The surface this nanobody covered was a patch of helix, strand and loop, with greasy side chains set among charged and polar ones. It belongs to a GntR family transcriptional regulator from Haliscomenobacter. All structures and binding outcomes here were computed, not measured.

Target sequence: MNWNDHKAIYLQIVDRIIDEVLMEQVKAGDRALSVRELAAQVQVNPNTVVRSYGLLEREGILYNQRGLGFYIAENALEKARSLKRKTFIEETLPEVFKTMNLLQISLQDLHSFHLQFQNINS

Starting nanobody: QVQLQESGGGLVQPGGSLTLSCAASGYTDYIDAMGWFRQAPGKENEGVAAIETFNGRTTYADSVKGRFTISRDNAKDTVYLRMNSLKPEDTAIYYCASKRRSLVTGPATIYWGQGTQVTVSS

In silico complex, binder last:
Amino acid sequence: MNWNDHKAIYLQIVDRIIDEVLMEQVKAGDRALSVRELAAQVQVNPNTVVRSYGLLEREGILYNQRGLGFYIAENALEKARSLKRKTFIEETLPEVFKTMNLLQISLQDLHSFHLQFQNINS
Amino acid sequence: QVQLQESGGGLVQPGGSLTLSCAASGYTDYIDAMGWFRQAPGKENEGVAAIETFNGRTTYADSVKGRFTISRDNAKDTVYLRMNSLKPEDTAIYYCASKRRSLVTGPATIYWGQGTQVTVSS
Repeated sequence: MNWNDHKAIYLQIVDRIIDEVLMEQVKAGDRALSVRELAAQVQVNPNTVVRSYGLLEREGILYNQRGLGFYIAENALEKARSLKRKTFIEETLPEVFKTMNLLQISLQDLHSFHLQFQNINS
Repeated sequence: QVQLQESGGGLVQPGGSLTLSCAASGYTDYIDAMGWFRQAPGKENEGVAAIETFNGRTTYADSVKGRFTISRDNAKDTVYLRMNSLKPEDTAIYYCASKRRSLVTGPATIYWGQGTQVTVSS
């Protein structure tokens, strides 16, 4: 797994698991790897995975069933979408709009680029 | 969600060389490994070479060790298979494959290219 040097590893694990939920590669009720299993798979300190799983549990993506381990929460897809949507609107879009002003890119131009992107990635 | 595009196949004389390339596109984040398989007429698919994303570890089929080299572009999800000292028995359709493991559940999804023909003949 390629780690980004500019972001904490435990947040990159969180991002990856949220992305898997968003892509519907995993579903509510699926059993997640144990802390030890995931730490071995990605070759990180188990405490890093504990931090990741703790955040995912607080955000409603995972839940812990005592004695059985961690599972994808019932509303994980909704929670994942809400979390990513909030970040996109509050952080990503403002930077895009600032750059669009500097480069004189209109909303009409952006619409055209979006249609191009959909054709390439469909 | 991952598209693989092979290129570089063709007709070559015994003892000759070819380099195959495979570019991954689409949702290429988190690819764990890429590699090459081949299928000769009337035979089963054979794993040829693979390279792991995290550690760069390579593996090779015994039949190609010392003659073939797999490498990966450090900035892209692109792999190459340099094939030297080609023999008639290397004639096959060569398929690129990529593997992406679930960090939640563990099972891998494997994505396949369309294949490129390599023919070693006088």

Numbering runs sequentially along each chain, with no antibody scheme. The binder began with Tyr27 and Tyr30 of CDR1 and residues 101 to 104 of CDR3 against the target. Each variant was built on the best design so far, called the parent sequence.

## Ile30 and Tyr102

In our computational screen, isoleucine in place of Tyr30 and tyrosine in place of Ser102 were predicted to weaken binding sharply. Tyr30 had packed against the target's Arg16 and Asp19 and hydrogen-bonded to Asp19, while Ser102 had bonded to its Glu20. Isoleucine cannot make a side-chain hydrogen bond, and tyrosine is far bulkier than serine. With no reliable pose, the cause stayed uncertain.

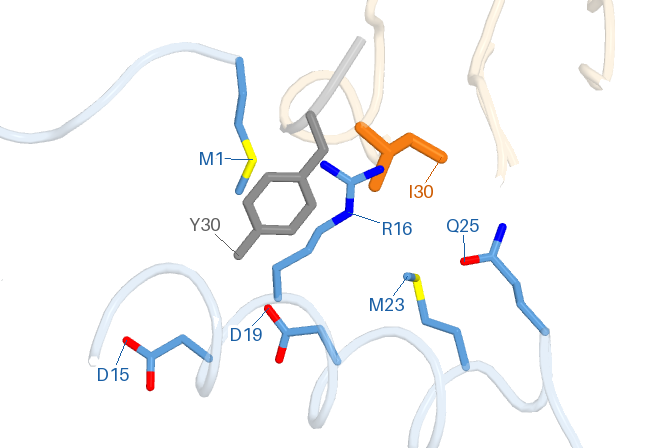
Isoleucine (orange) in place of Tyr30 (gray), laid onto the parent's pose, near target Arg16, Asp19 and Met23 (blue). These views use one predicted model apiece and draw its polar contacts as dashes; only those that persist from model to model count as bonds in the text.

## Met103

Predicted binding after methionine was put in place of Leu103 improved. Leucine had touched the target's Arg16, Leu38 and Val42. Methionine gave up Val42 but reached Met1, Ile13 and Ile17, keeping the backbone hydrogen bond to Glu20. Its longer, flexible chain probably suited these hydrophobic neighbours. This variant became the parent sequence.

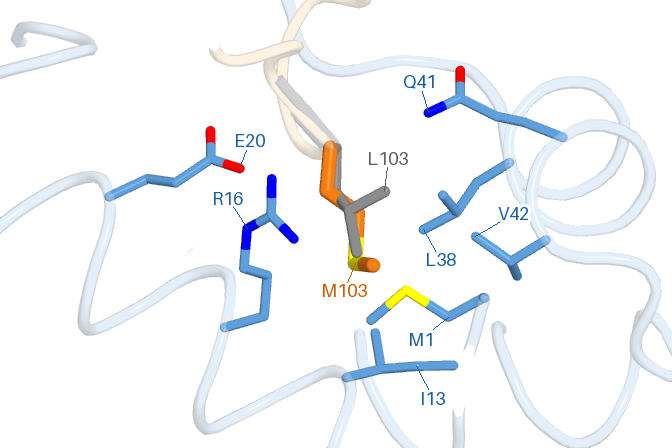
Methionine in place of Leu103, with target Met1, Ile13, Arg16 and Leu38.

## Asp30 and Asn102

With aspartate in place of Tyr30 and asparagine in place of Ser102, the binder's hold was predicted to loosen greatly. No trustworthy pose emerged. Aspartate may have been repelled by the target's Asp19, and it lacked the ring that had covered Arg16 and Met23. Asparagine's share was unknown.

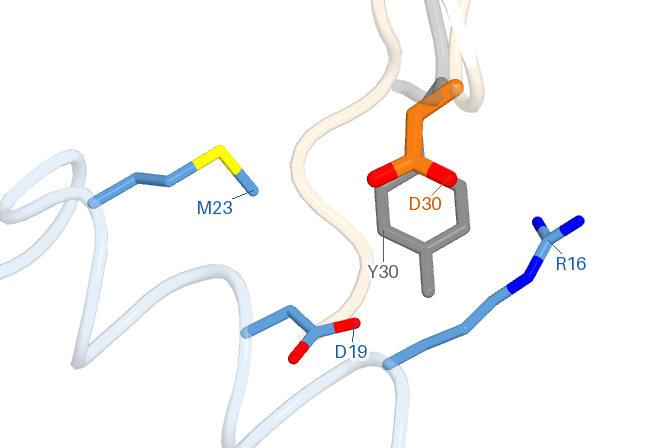
Aspartate in place of Tyr30, with target Arg16, Asp19 and Met23.

## Gly30 and His101

Glycine in place of Tyr30 and histidine in place of Arg101 were predicted to weaken binding severely. Glycine removed the side chain at 30 altogether. Arg101 had packed against the target's Gln41 and made a backbone hydrogen bond to Arg16. Without a dependable pose, neither replacement could be singled out.

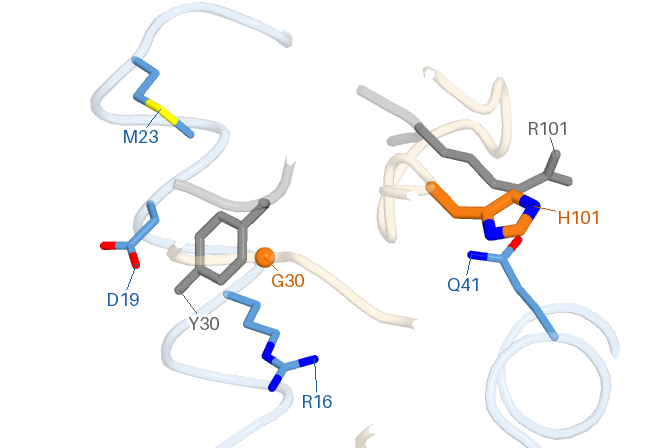
Histidine in place of Arg101 and glycine in place of Tyr30, with target Arg16, Asp19 and Gln41.

## Tyr54 and Asp102

Modelled binding with tyrosine in place of Phe54 and aspartate in place of Ser102 deteriorated badly. Phe54, in CDR2, had rested on the target's Asn2, and tyrosine adds only a hydroxyl. The pose was uncertain, but aspartate seemed the likelier problem, since it set a negative charge where serine had bonded to the target's acidic Glu20.

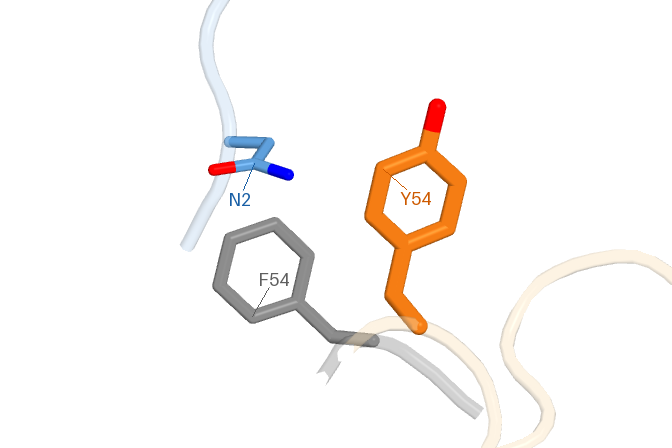
Tyrosine in place of Phe54, laid onto the parent's pose, beside target Asn2.

## Met52

With methionine in place of Glu52, the binder's hold was expected to loosen. Neither side chain at this CDR2 position touched the target consistently. Elsewhere, Ser102 gained a backbone hydrogen bond to the target's Gln41, and Tyr30 lost contact with its Met23. These shifts did not clearly explain the result.

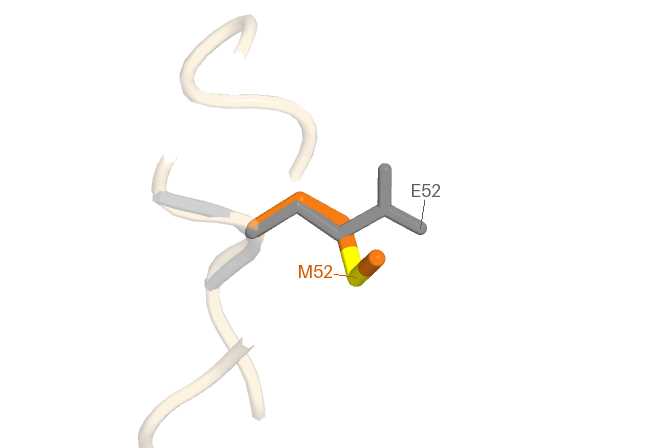
Methionine in place of Glu52, with the parent laid onto the new pose and no target residue close enough to draw.

## Asn30 and Asp102

Asparagine in place of Tyr30 and aspartate in place of Ser102 were predicted to weaken binding greatly. The model found no convincing pose. Asparagine can hydrogen-bond but may have been too short to stand in for tyrosine, and aspartate again risked repulsion from the target's Glu20.

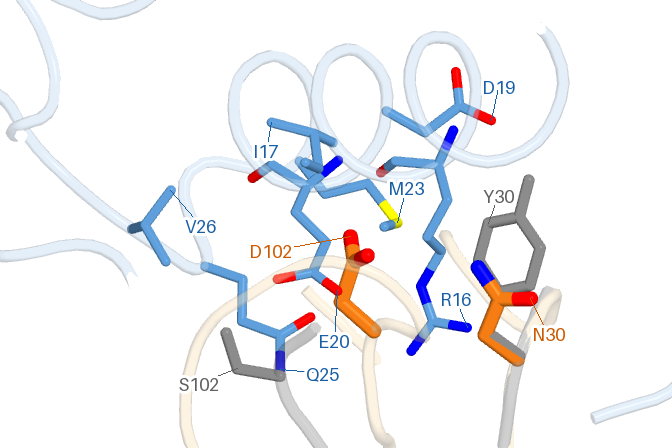
Asparagine in place of Tyr30 and aspartate in place of Ser102, laid onto the parent's pose, near target Asp19 and Glu20.

## Leu103 and Lys104

Computed binding with leucine in place of Met103 and lysine in place of Val104 deteriorated steeply, leaving no reliable pose. Valine had nestled among the target's Ile17, Val26, Ala32 and Ile72, its backbone hydrogen-bonded to that of Leu33. Leucine at 103 had been compatible with the starting pose, so the likelier cause was a charge introduced into this greasy pocket.

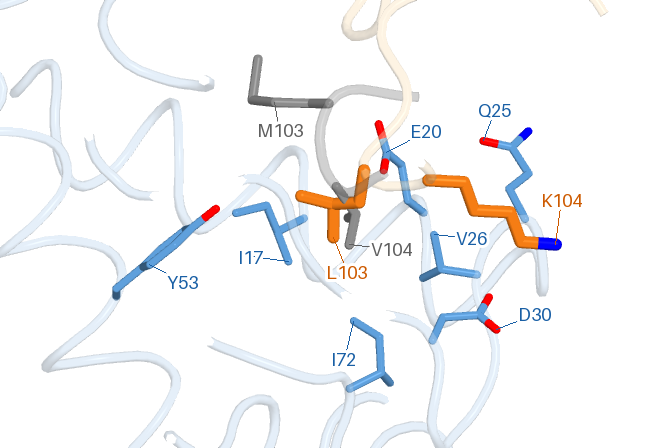
Leucine in place of Met103 and lysine in place of Val104, with target Ile17, Val26 and Ile72.

## Glu26

With glutamate in place of Gly26, the binder's hold was predicted to loosen drastically. This CDR1 glycine had only grazed the target's Asn121, and the variant had no credible pose. Contacts explained little here, though the loop may need a backbone shape that glycine adopts easily.

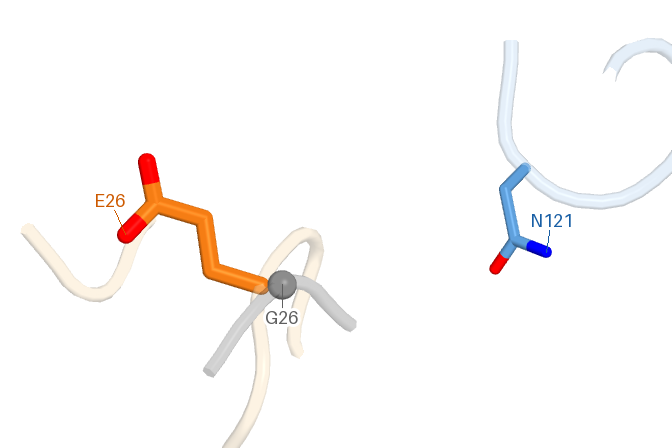
Glutamate in place of Gly26, near target Asn121.

## Gln30

In our screen, glutamine in place of Tyr30 was predicted to weaken binding. The pose became uncertain with this replacement alone, which showed that the model depended on the tyrosine. Glutamine can donate a hydrogen bond, so the missing ingredient was plausibly the broad ring lying across the target's Arg16, Asp19 and Met23.

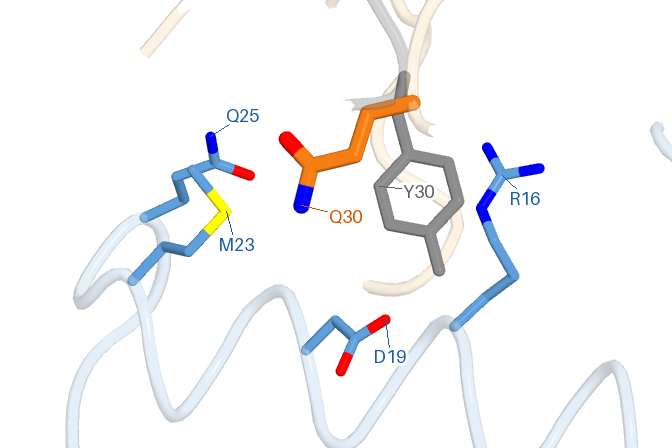
Glutamine in place of Tyr30, with target Arg16, Asp19 and Met23.

## Gln101 and Gln103

Predicted binding with glutamine in place of both Arg101 and Met103 deteriorated sharply. No dependable pose remained. Glutamine resembles methionine in size, but its polar amide would be poorly matched to the target's Ile13, Ile17 and Leu38. Losing the arginine that had lain against Gln41 may also have mattered.

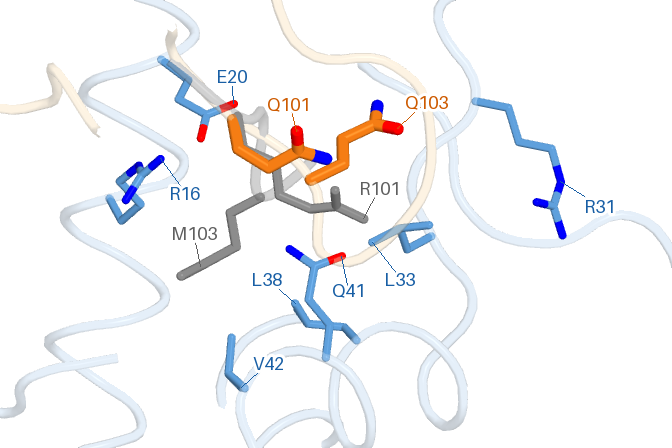
Glutamine in place of Met103 and Arg101, laid onto the parent's pose, near target Arg16, Leu38 and Gln41.

## Ile103 and Leu104

With isoleucine in place of Met103 and leucine in place of Val104, the binder's hold was predicted to tighten. Isoleucine traded the target's Ile13 and Leu38 for Val42. Leucine left Val26 but reached Tyr53 and Leu62, added a backbone hydrogen bond to Glu20 and kept the one to Leu33. The binder's Thr105 picked up Val26, while its Arg100 lost a hydrogen bond to Gln25.

Fuller packing of the pocket is a plausible explanation, though neither replacement was tested alone. Both entered the parent sequence.

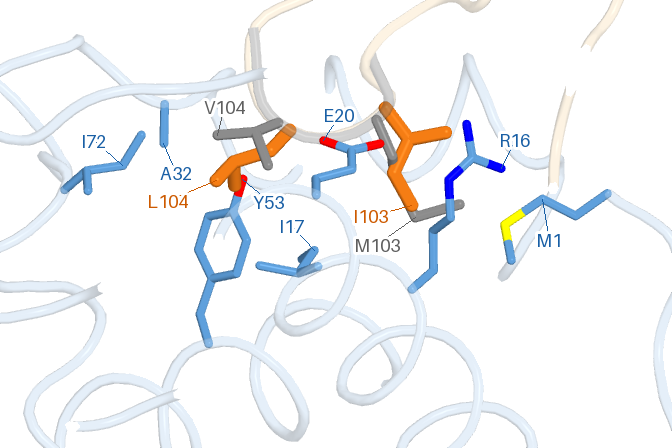
Leucine in place of Val104 and isoleucine in place of Met103, with target Ile17, Glu20, Tyr53 and Ile72.

## Phe102 and Asp106

Phenylalanine in place of Ser102 and aspartate in place of Gly106 were predicted to weaken binding severely, and no pose could be trusted. Phenylalanine removed the hydroxyl that could bond to the target's Glu20 and added bulk beside Gln25. Gly106 had merely brushed the target's Leu33, but aspartate might have constrained the loop.

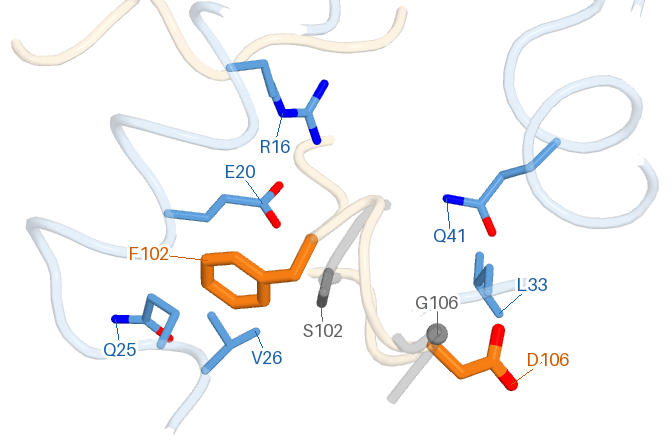
Phenylalanine in place of Ser102 and aspartate in place of Gly106, with target Glu20, Gln25 and Leu33.

## Leu103 and Phe104

Modelled binding with leucine in place of Ile103 and phenylalanine in place of Leu104 deteriorated greatly. Both positions stayed hydrophobic, yet no reliable pose formed. Since the starting design had accommodated Leu103, suspicion fell on the rigid ring, perhaps too large for the space between the target's Ile17, Tyr53 and Ile72.

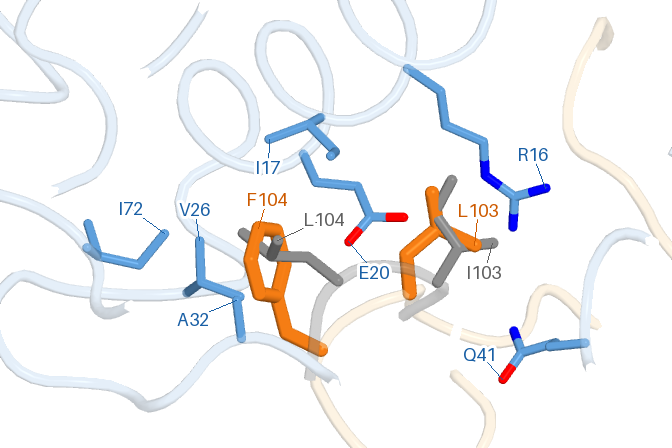
Phenylalanine in place of Leu104 and leucine in place of Ile103, with target Ile17, Ala32 and Ile72.

## Tyr54 and Val103

With tyrosine in place of Phe54 and valine in place of Ile103, the binder's hold was expected to loosen. Tyrosine still rested on the target's Asn2. Valine, a carbon smaller than isoleucine, kept Met1, Arg16 and Val42 but lost Ile17. That thinner packing may explain the decline, although the hydroxyl at 54 could have contributed.

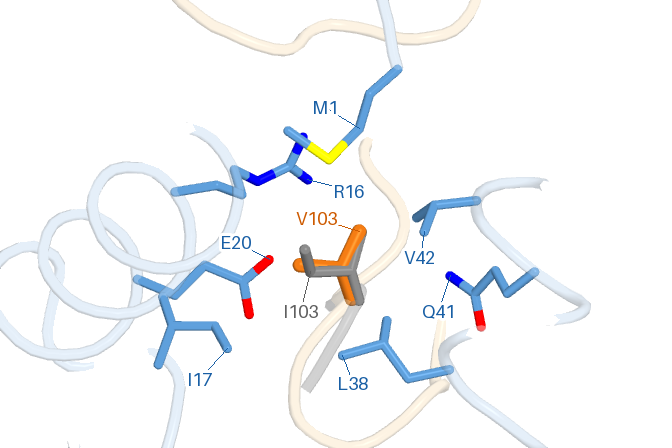
Valine in place of Ile103, with target Met1, Arg16, Ile17 and Val42.

## Tyr100 and Ile104

Tyrosine in place of Arg100 and isoleucine in place of Leu104 were predicted to weaken binding. Tyrosine gave up contact with the target's Met23 and a backbone hydrogen bond to Gln25, instead packing on Glu20 and Gln25 and bonding to Glu20. The binder's Tyr111 also bonded to Gln25.

Isoleucine gained the target's Val26 but lost Leu62, Ile72 and the backbone bond to Glu20. Branching closer to the backbone, it may have filled the pocket less well, though the two effects could not be separated.

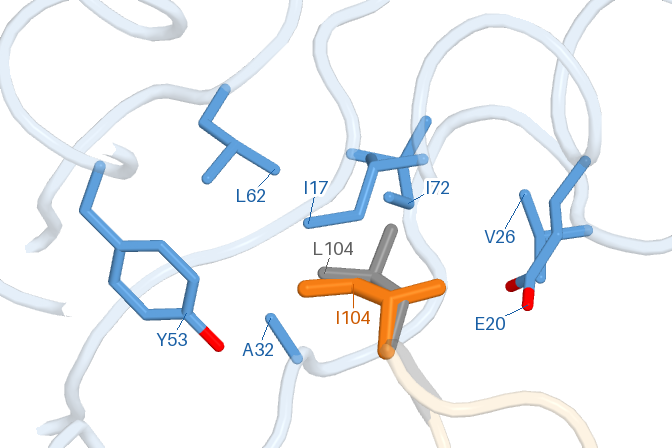
Isoleucine in place of Leu104, with target Ile17, Val26, Leu62 and Ile72.

## Met100 and Lys107

Predicted binding with methionine in place of Arg100 and lysine in place of Pro107 improved. Methionine preserved the contact with the target's Met23 and the backbone hydrogen bond to Gln25, and added packing against Gln25. Lysine, like proline, only skimmed Gln25. An uncharged, flexible chain at 100 may have suited this surface, but the credit belonged to the pair, and both were kept.

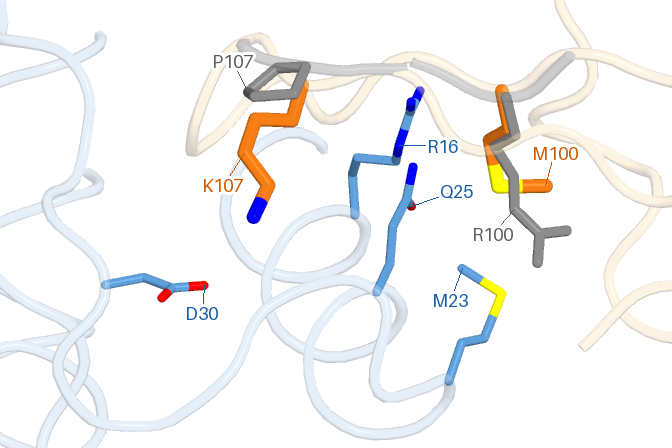
Methionine in place of Arg100 and lysine in place of Pro107, with target Met23 and Gln25.

## What the target wants

That last variant was the best overall, carrying Met100, Ile103, Leu104 and Lys107. It was predicted to bind far better than the starting design, with moderate confidence in the modelled interface.

Final nanobody: QVQLQESGGGLVQPGGSLTLSCAASGYTDYIDAMGWFRQAPGKENEGVAAIETFNGRTTYADSVKGRFTISRDNAKDTVYLRMNSLKPEDTAIYYCASKMRSILTGKATIYWGQGTQVTVSS

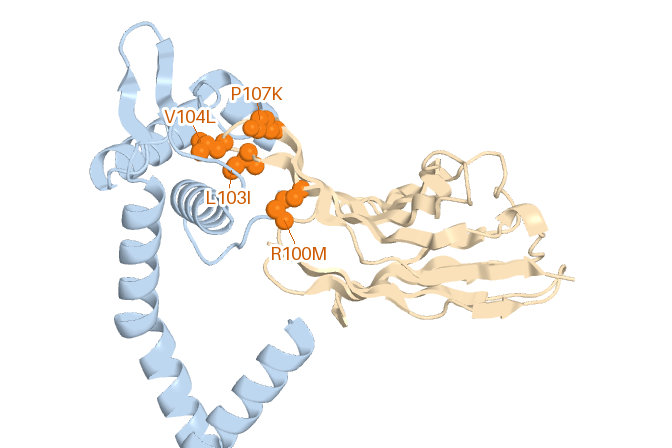
The final complex, with the target pale blue, the binder pale orange and the changed side chains as orange spheres.

The predictions favored a CDR3 anchored by aliphatic side chains at 103 and 104, with backbone hydrogen bonds to the target's Glu20 and Leu33. Isoleucine and leucine were the best pairing tried, with Leu104 reaching the target's Tyr53, Leu62 and Ile72. Beside them, the favored design had methionine at 100 against Met23 and Gln25, arginine at 101, and a small serine at 102 bonding to Glu20. In CDR1, the predictions favored keeping Gly26, and an aromatic hydrogen-bond donor, Tyr30, over the target's Arg16, Asp19 and Met23.

They argued against replacing Glu52 with methionine and, less firmly because these replacements came in pairs, against acid or bulk at 102, a polar or undersized residue at 103, and a charge or ring at 104.